Target, a YokE-like PH domain-containing protein from Bacillaceae: MQINKHIMDQINNNLDNNEEVLLSIPGKTAPTNPMLKFLPEISWLTKENMPILFVLTNHRILVYKSFVHQSITLVYSFNLSEISSFKDISGPLNGGIHFKLNDDRTFKFIFKKHRINEIIAYLQNEGL

Starting nanobody binder, numbered sequentially along the chain: EVQLVESGGGLVQAGGSLRLSCVASGIIFSVDSRAWYRQPPGNERDWVATIRENFTLYADSVKGRFTVSRDNAKNTLYLQMNSLEPEDTATYYCWDEYADIWGQGTLVTVSS

Backbone model:
Amino acid sequence: MQINKHIMDQINNNLDNNEEVLLSIPGKTAPTNPMLKFLPEISWLTKENMPILFVLTNHRILVYKSFVHQSITLVYSFNLSEISSFKDISGPLNGGIHFKLNDDRTFKFIFKKHRINEIIAYLQNEGL
Amino acid sequence: EVQLVESGGGLVQAGGSLRLSCVASGIIFSVDSRAWYRQPPGNERDWVATIRENFTLYADSVKGRFTVSRDNAKNTLYLQMNSLEPEDTATYYCWDEYADIWGQGTLVTVSS
Repeated sequence: MQINKHIMDQINNNLDNNEEVLLSIPGKTAPTNPMLKFLPEISWLTKENMPILFVLTNHRILVYKSFVHQSITLVYSFNLSEISSFKDISGPLNGGIHFKLNDDRTFKFIFKKHRINEIIAYLQNEGL
Repeated sequence: EVQLVESGGGLVQAGGSLRLSCVASGIIFSVDSRAWYRQPPGNERDWVATIRENFTLYADSVKGRFTVSRDNAKNTLYLQMNSLEPEDTATYYCWDEYADIWGQGTLVTVSS
């Protein structure tokens, strides 16, 4: 998915006052906590290999479902303050990050492997 | 068509400095998302630094020693490397996220 002005306008429409996009990066979902697949509002995020746009702001992470015609739909978001930890779960071929929230929900996202250390640096720069 | 060409590599003693350049040819539409990577001998490519319009971000291993800058008029990305250590020995690559292209790399060797 190509990130252009149209995509950025859609992201900006979902932002709060004083919220700024720090990172906007294509990725994929990975299977995570089995209990999450029974929660209708986030069950899509527990599927394998679903294309997403991962957006980090100075306030939260926003996860968009992406489509081939430059359309995105916000699927889920969580505040940075809700994250208890994250972990690099990269393998030989793919990069991945596992997030654990304060209420024990977990999310896994897959990225191009060469982007993982950069993504981690962005998260750490925001106090995570 | 966009091509990236790195230059400025060479042999330097530990504690020394080098300045690498990454020159882009062709017209790149206006997104400031270039990065430096390095590949130590026998290892995978590893992220070094990223430049954005309003900030730069560095790998922990290079913070305080390396500085990224850009000259938009010359379509050139720079990496100033100071206080070089033997573990900085690698082939250094420039990457443009928008075009998803890599340069050919420039070799940096830091002797002890």

All structures and outcomes below came from computational prediction, and none was tested experimentally.

The first trial, R52F in the binder's CDR2, was predicted to impair binding relative to the starting design. The arginine had formed a salt bridge with target E118 and a hydrogen bond to target Y122, despite lying near the like charge of target R115. Phenylalanine could supply neither interaction, which may explain why the complex could no longer be modelled with confidence.

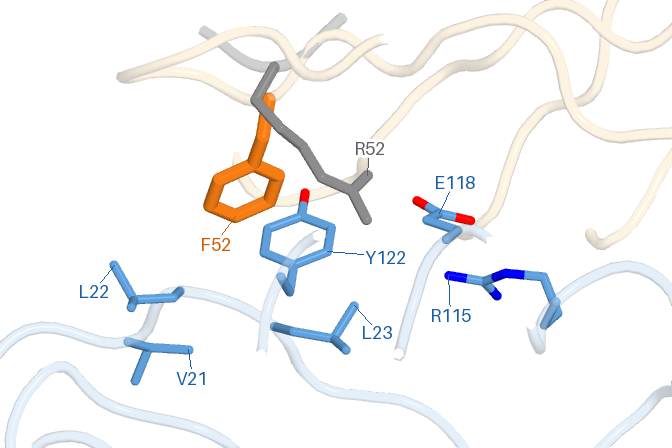
R52F, with the old side chain in gray, the new one in orange and target residues, including R115, E118 and Y122, in blue. Here and below, any dashes link polar atoms that lie close in one sampled model; the text follows the consensus of the predictions, so the two can differ.

T50Y, also in CDR2, gave lower predicted affinity than the starting design. The small threonine had hydrogen-bonded to E118 on a target helix, whereas the tyrosine variant had no reliable placement. Tyrosine retained a hydroxyl, but probably held it too far out to make the same bond.

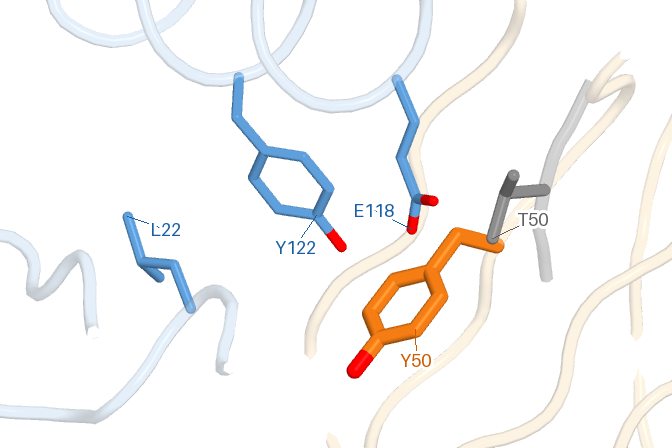
T50Y beside target L22, E118 and Y122.

With R52G, predicted affinity again fell below that of the starting design. Glycine removed the side chain that had engaged target E118 and Y122, and the binding geometry became uncertain. Any relief of repulsion from target R115 apparently did not repay that loss.

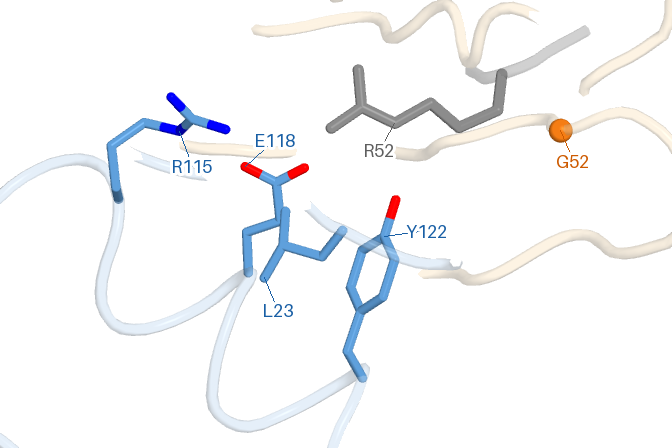
R52G with target L23, R115, E118 and Y122.

Y98E in CDR3 left predicted affinity about the same. Tyrosine and glutamate each only grazed target Q2, so the new charge had little to act on. The starting design remained the running best.

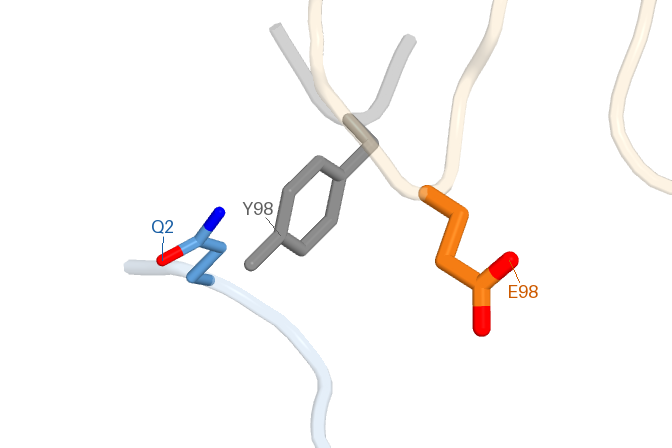
Y98E near target Q2.

The CDR2 change L57Y was predicted to impair binding. Leucine had rested against A121, Y122 and N125 on the target helix, and with tyrosine no dependable pose emerged. This surface may have suited a compact aliphatic side chain better than a long, rigid ring.

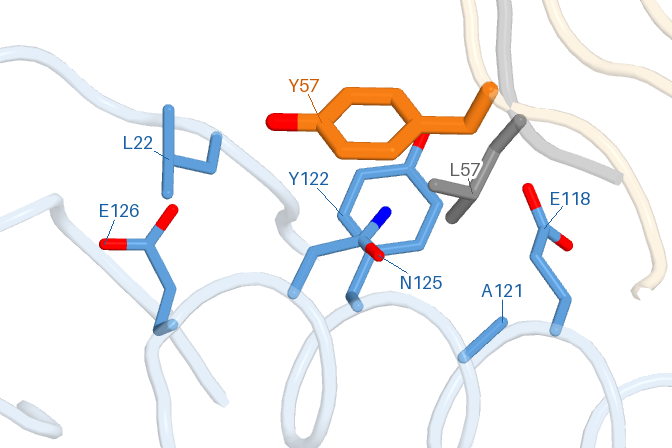
L57Y with target E118, A121, Y122 and N125.

D32Y in CDR1 was predicted to improve binding. The aspartate had made no consistent contact, whereas tyrosine lay against target I3 and N4 and hydrogen-bonded to the backbone of target N4 and K5. The larger side chain thus extended the interface to the target's N-terminal segment, the likely source of the gain. This design became the running best.

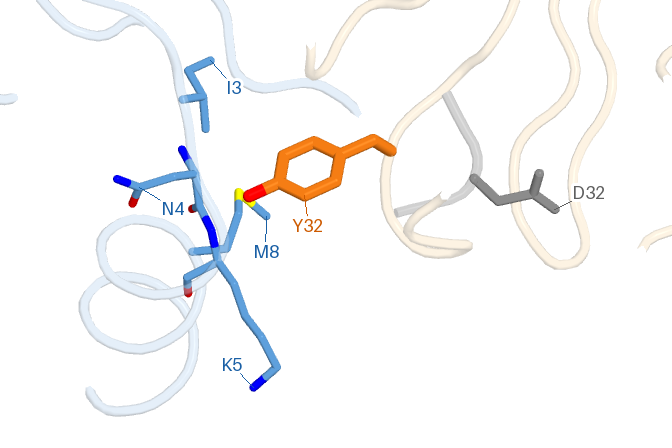
D32Y with target I3, N4, K5 and M8, the old binder superimposed on the new pose.

On that background, D100E in CDR3 gave much lower predicted affinity. Aspartate had formed a salt bridge with target K112, but glutamate merely brushed target M1, Q2 and P26. The hydrogen bond from binder Y37 to the backbone of target H114 also disappeared. Because the charge was unchanged, the extra methylene probably misplaced the carboxylate.

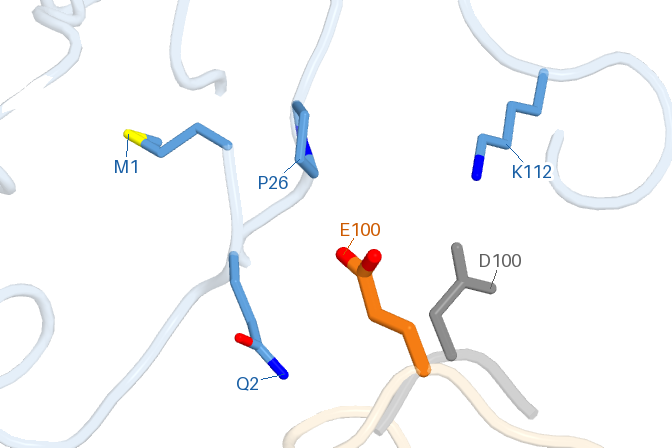
D100E with target M1, Q2, P26 and K112.

Predicted affinity was lower with T50R than for the running best. Arginine replaced the threonine's hydrogen bond to target E118 with a salt bridge and lay against target E118 and Y122, but it also brought positive charge close to target R115. Binder Y98 gained contact with target I3, while binder Y32 lost its hold on target I3 and N4. Repulsion and the disturbed CDR1 contacts may together have outweighed the new salt bridge.

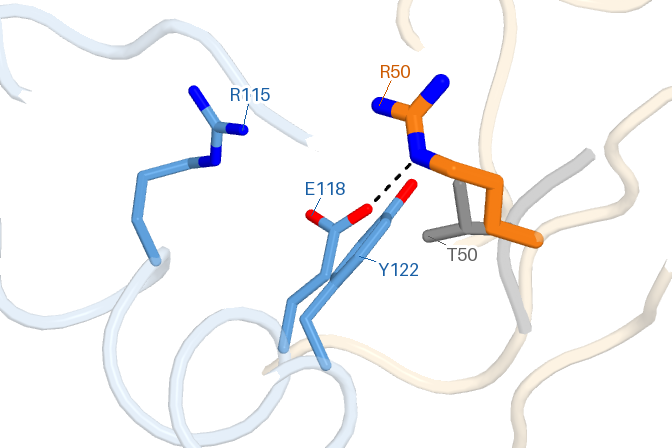
T50R with target R115, E118 and Y122.

Y98M was predicted to impair binding. Tyrosine had only skimmed target Q2 and I3, and methionine was similarly marginal beside target I3 and N4. These slight contacts did not explain the decline.

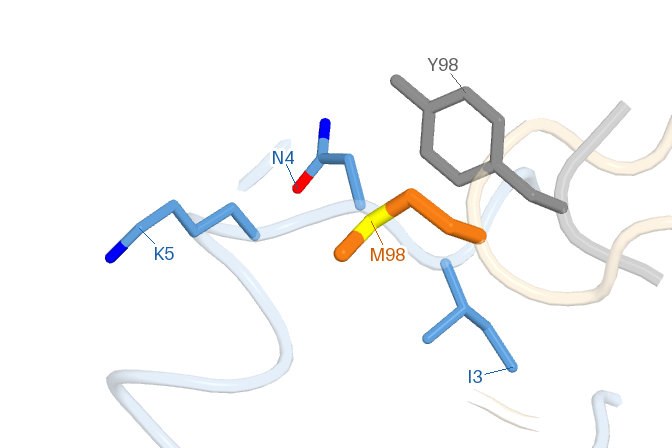
Y98M near target I3, N4 and K5.

The CDR3 change E97Q lowered predicted affinity sharply. Glutamate had formed a salt bridge with target R115, and its neutral counterpart left the binder without a well-defined position on the target. Since the two side chains were nearly the same size, the negative charge was probably the essential feature.

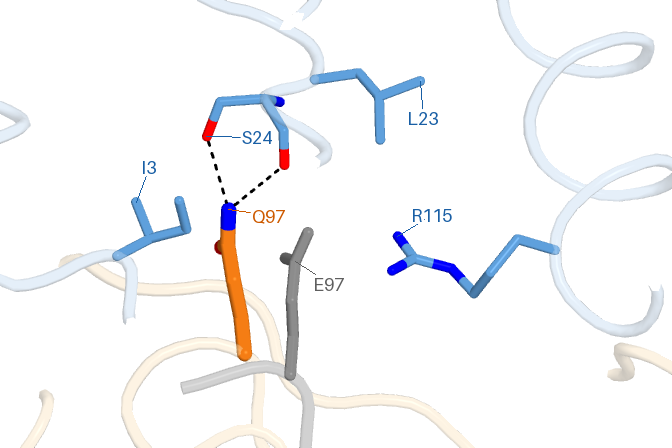
E97Q with target I3, L23, S24 and R115.

T50I was predicted to impair binding severely. Threonine had both touched and hydrogen-bonded to target E118, while the isoleucine complex could not be modelled reliably. Isoleucine kept the branched shape but put a larger, nonpolar group beside a carboxylate. Taken with the tyrosine and arginine results, this suggested that the site needed a side chain both small and polar.

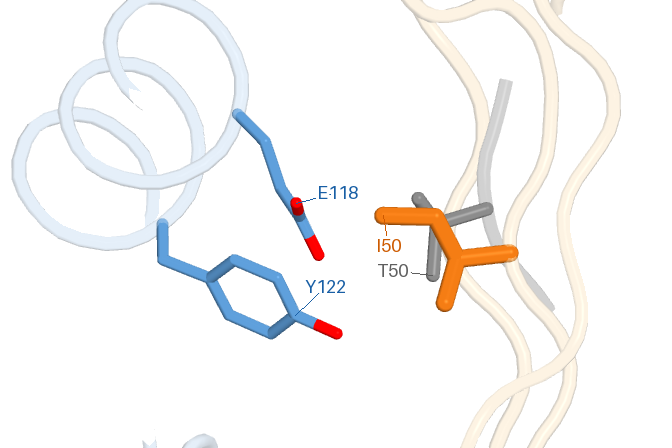
T50I beside target E118 and Y122.

For A99S in CDR3, predicted affinity was higher. Alanine and serine both made only glancing contact with target Q2, and binder Y32 no longer lay against target N4, so the contacts offered no clear reason for the gain. The change joined D32Y in the running best.

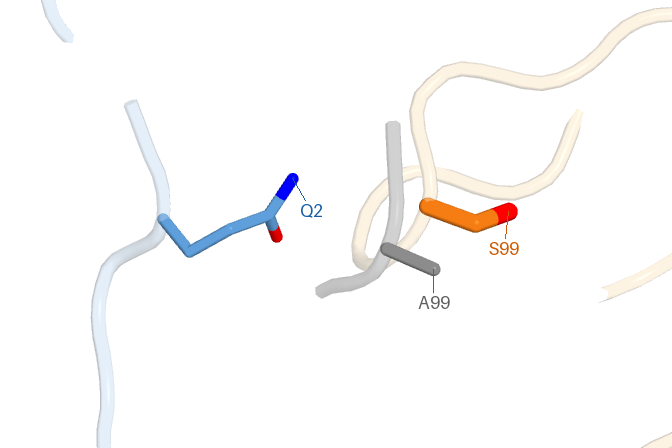
A99S near target Q2.

V31D in CDR1 was predicted to improve binding substantially. Valine had made no lasting contact, whereas aspartate formed a salt bridge with target K5. Binder F29 also settled against that lysine, and binder R52 and F55 gained packing with target V21 and L22, respectively. In exchange, binder E44 lost a salt bridge with target K113, binder D46 a hydrogen bond to target N117, and binder R52 one to the backbone of target L22. The new charge pair plausibly anchored CDR1 and shifted the wider interface. The running best now carried V31D/D32Y/A99S.

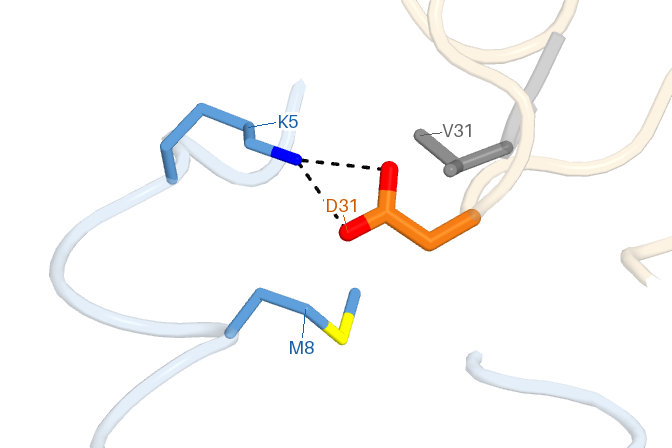
V31D with target K5 and M8.

Y32F made little difference to predicted affinity. Phenylalanine kept the tyrosine's packing against target I3, K5 and M8 but gave up its hydrogen bonds to the backbone of target I3, N4 and K5, while binder Y98 gained contact with target N4. The ring therefore seemed to matter more than the hydroxyl. Tyrosine stayed in the running best.

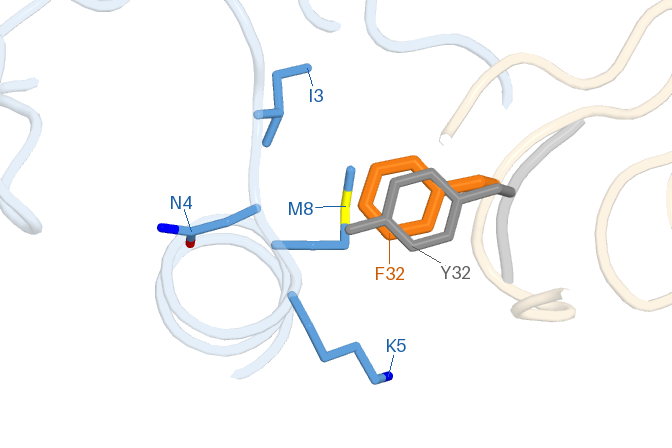
Y32F with target I3, N4, K5 and M8.

With F29D in CDR1, predicted affinity was far lower. The phenyl ring had lain against target K5, which aspartate scarcely reached despite its complementary charge. Binder Y37 traded its hydrogen bonds with target H114 for one with target E118, and binder T50 lost its packing on that glutamate. Binder D46 and R52 regained their earlier bonds to target N117 and L22, respectively, without rescuing the design. Nonpolar contact, probably with the lysine's aliphatic stem, appeared more useful here than a further acid.

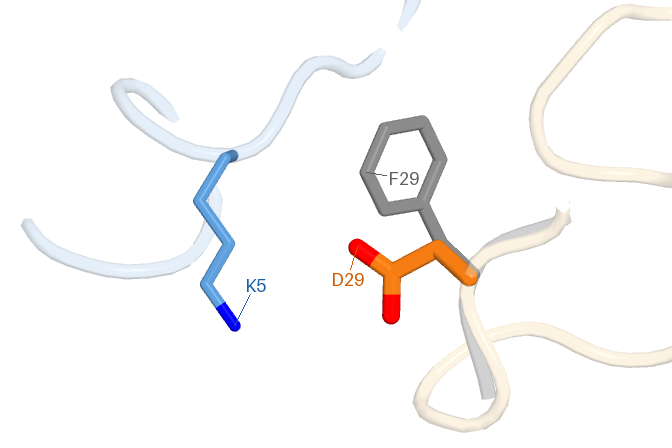
F29D beside target K5.

R52V was predicted to impair binding markedly. In the running best, the arginine lay against target V21 and hydrogen-bonded to its backbone, whereas valine made only a faint contact with target Y122. Binder F29 and D31 lost their interactions with target K5, and binder Y37 lost a hydrogen bond to target H114. Contacts gained by binder E44, D46 and L57 did not compensate. Although the arginine's partners had changed since the first trials, all its replacements were consistent with a need for a long hydrogen-bond donor.

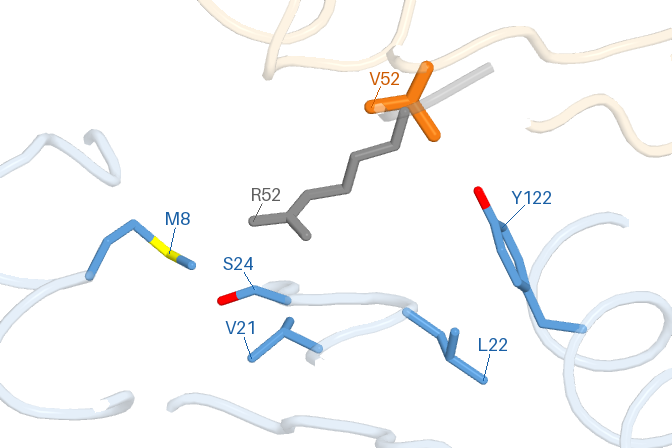
R52V with target V21, L22 and Y122.

The CDR2 change T56K had essentially no effect on predicted affinity. Neither threonine nor lysine made sustained contact with the target, as expected of a position outside the interface. The change was not carried forward.

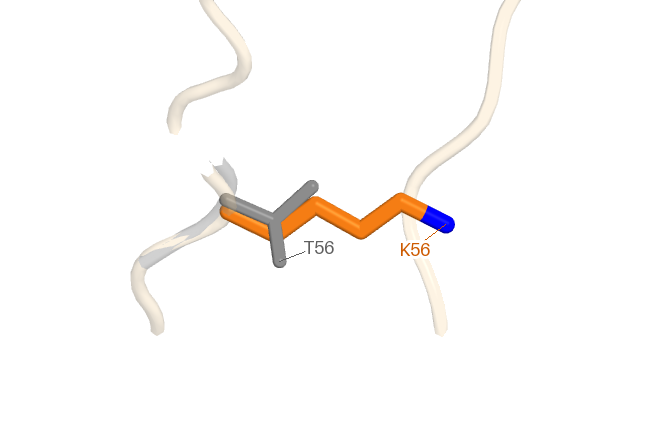
T56K, with no target residue close enough to be drawn.

Y98F lowered predicted affinity. Tyrosine had lightly touched target Q2 and I3, and phenylalanine was just as loosely associated with the stretch from target Q2 to K5. Binder R52 gained packing against target L22. As with methionine at this position, the contacts did not account for the loss, and tyrosine was kept.

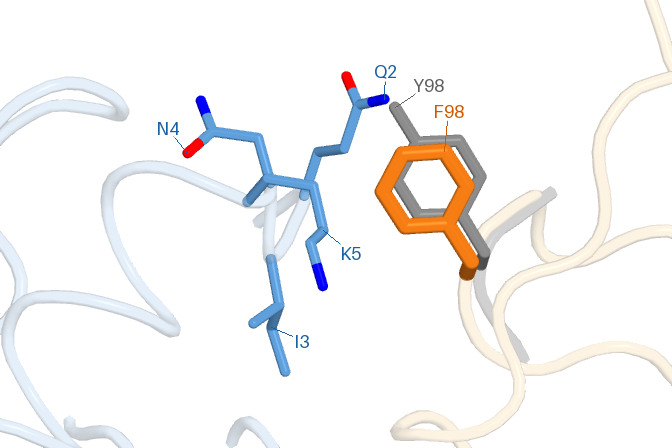
Y98F near target Q2, I3, N4 and K5.

The best design overall was V31D/D32Y/A99S, with a confidently modelled interface and much higher predicted affinity than the starting design.

Final sequence: EVQLVESGGGLVQAGGSLRLSCVASGIIFSDYSRAWYRQPPGNERDWVATIRENFTLYADSVKGRFTVSRDNAKNTLYLQMNSLEPEDTATYYCWDEYSDIWGQGTLVTVSS

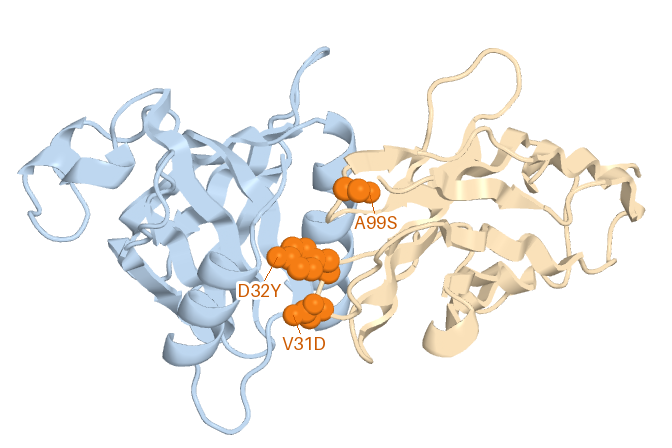
The final complex, with the target in pale blue, the binder in pale orange and the side chains that differ from the start as orange spheres.

Overall, the predictions favored a binder that held both the target's N-terminal segment and the helix spanning target H114 to N125. At the N-terminal segment, they favored an acid at binder position 31 to pair with target K5, a phenyl ring at 29 against the same lysine, and either tyrosine or phenylalanine at 32 over target I3, K5 and M8. In CDR3, they favored a negative charge at 97 facing target R115 and the short aspartate at 100 facing target K112. Serine at 99 and retention of tyrosine at 98 were also preferred, for unclear reasons, although glutamate at 98 was tolerated in the starting design.

Along the helix, the preferred binder residues were a small polar threonine at 50 against target E118 and a compact leucine at 57 over target A121 and Y122, with arginine at 52 reaching the nearby backbone of target V21. Binder Y37, W95 and W102 around target H114, W47 and F55 farther along the helix, and K63 at target N125 completed the modelled interface, but were never varied. The predictions argued against larger side chains at binder positions 50 and 57, nonpolar residues or glycine at 52, an acid at 29, loss of the charge at 97 and a longer acid at 100.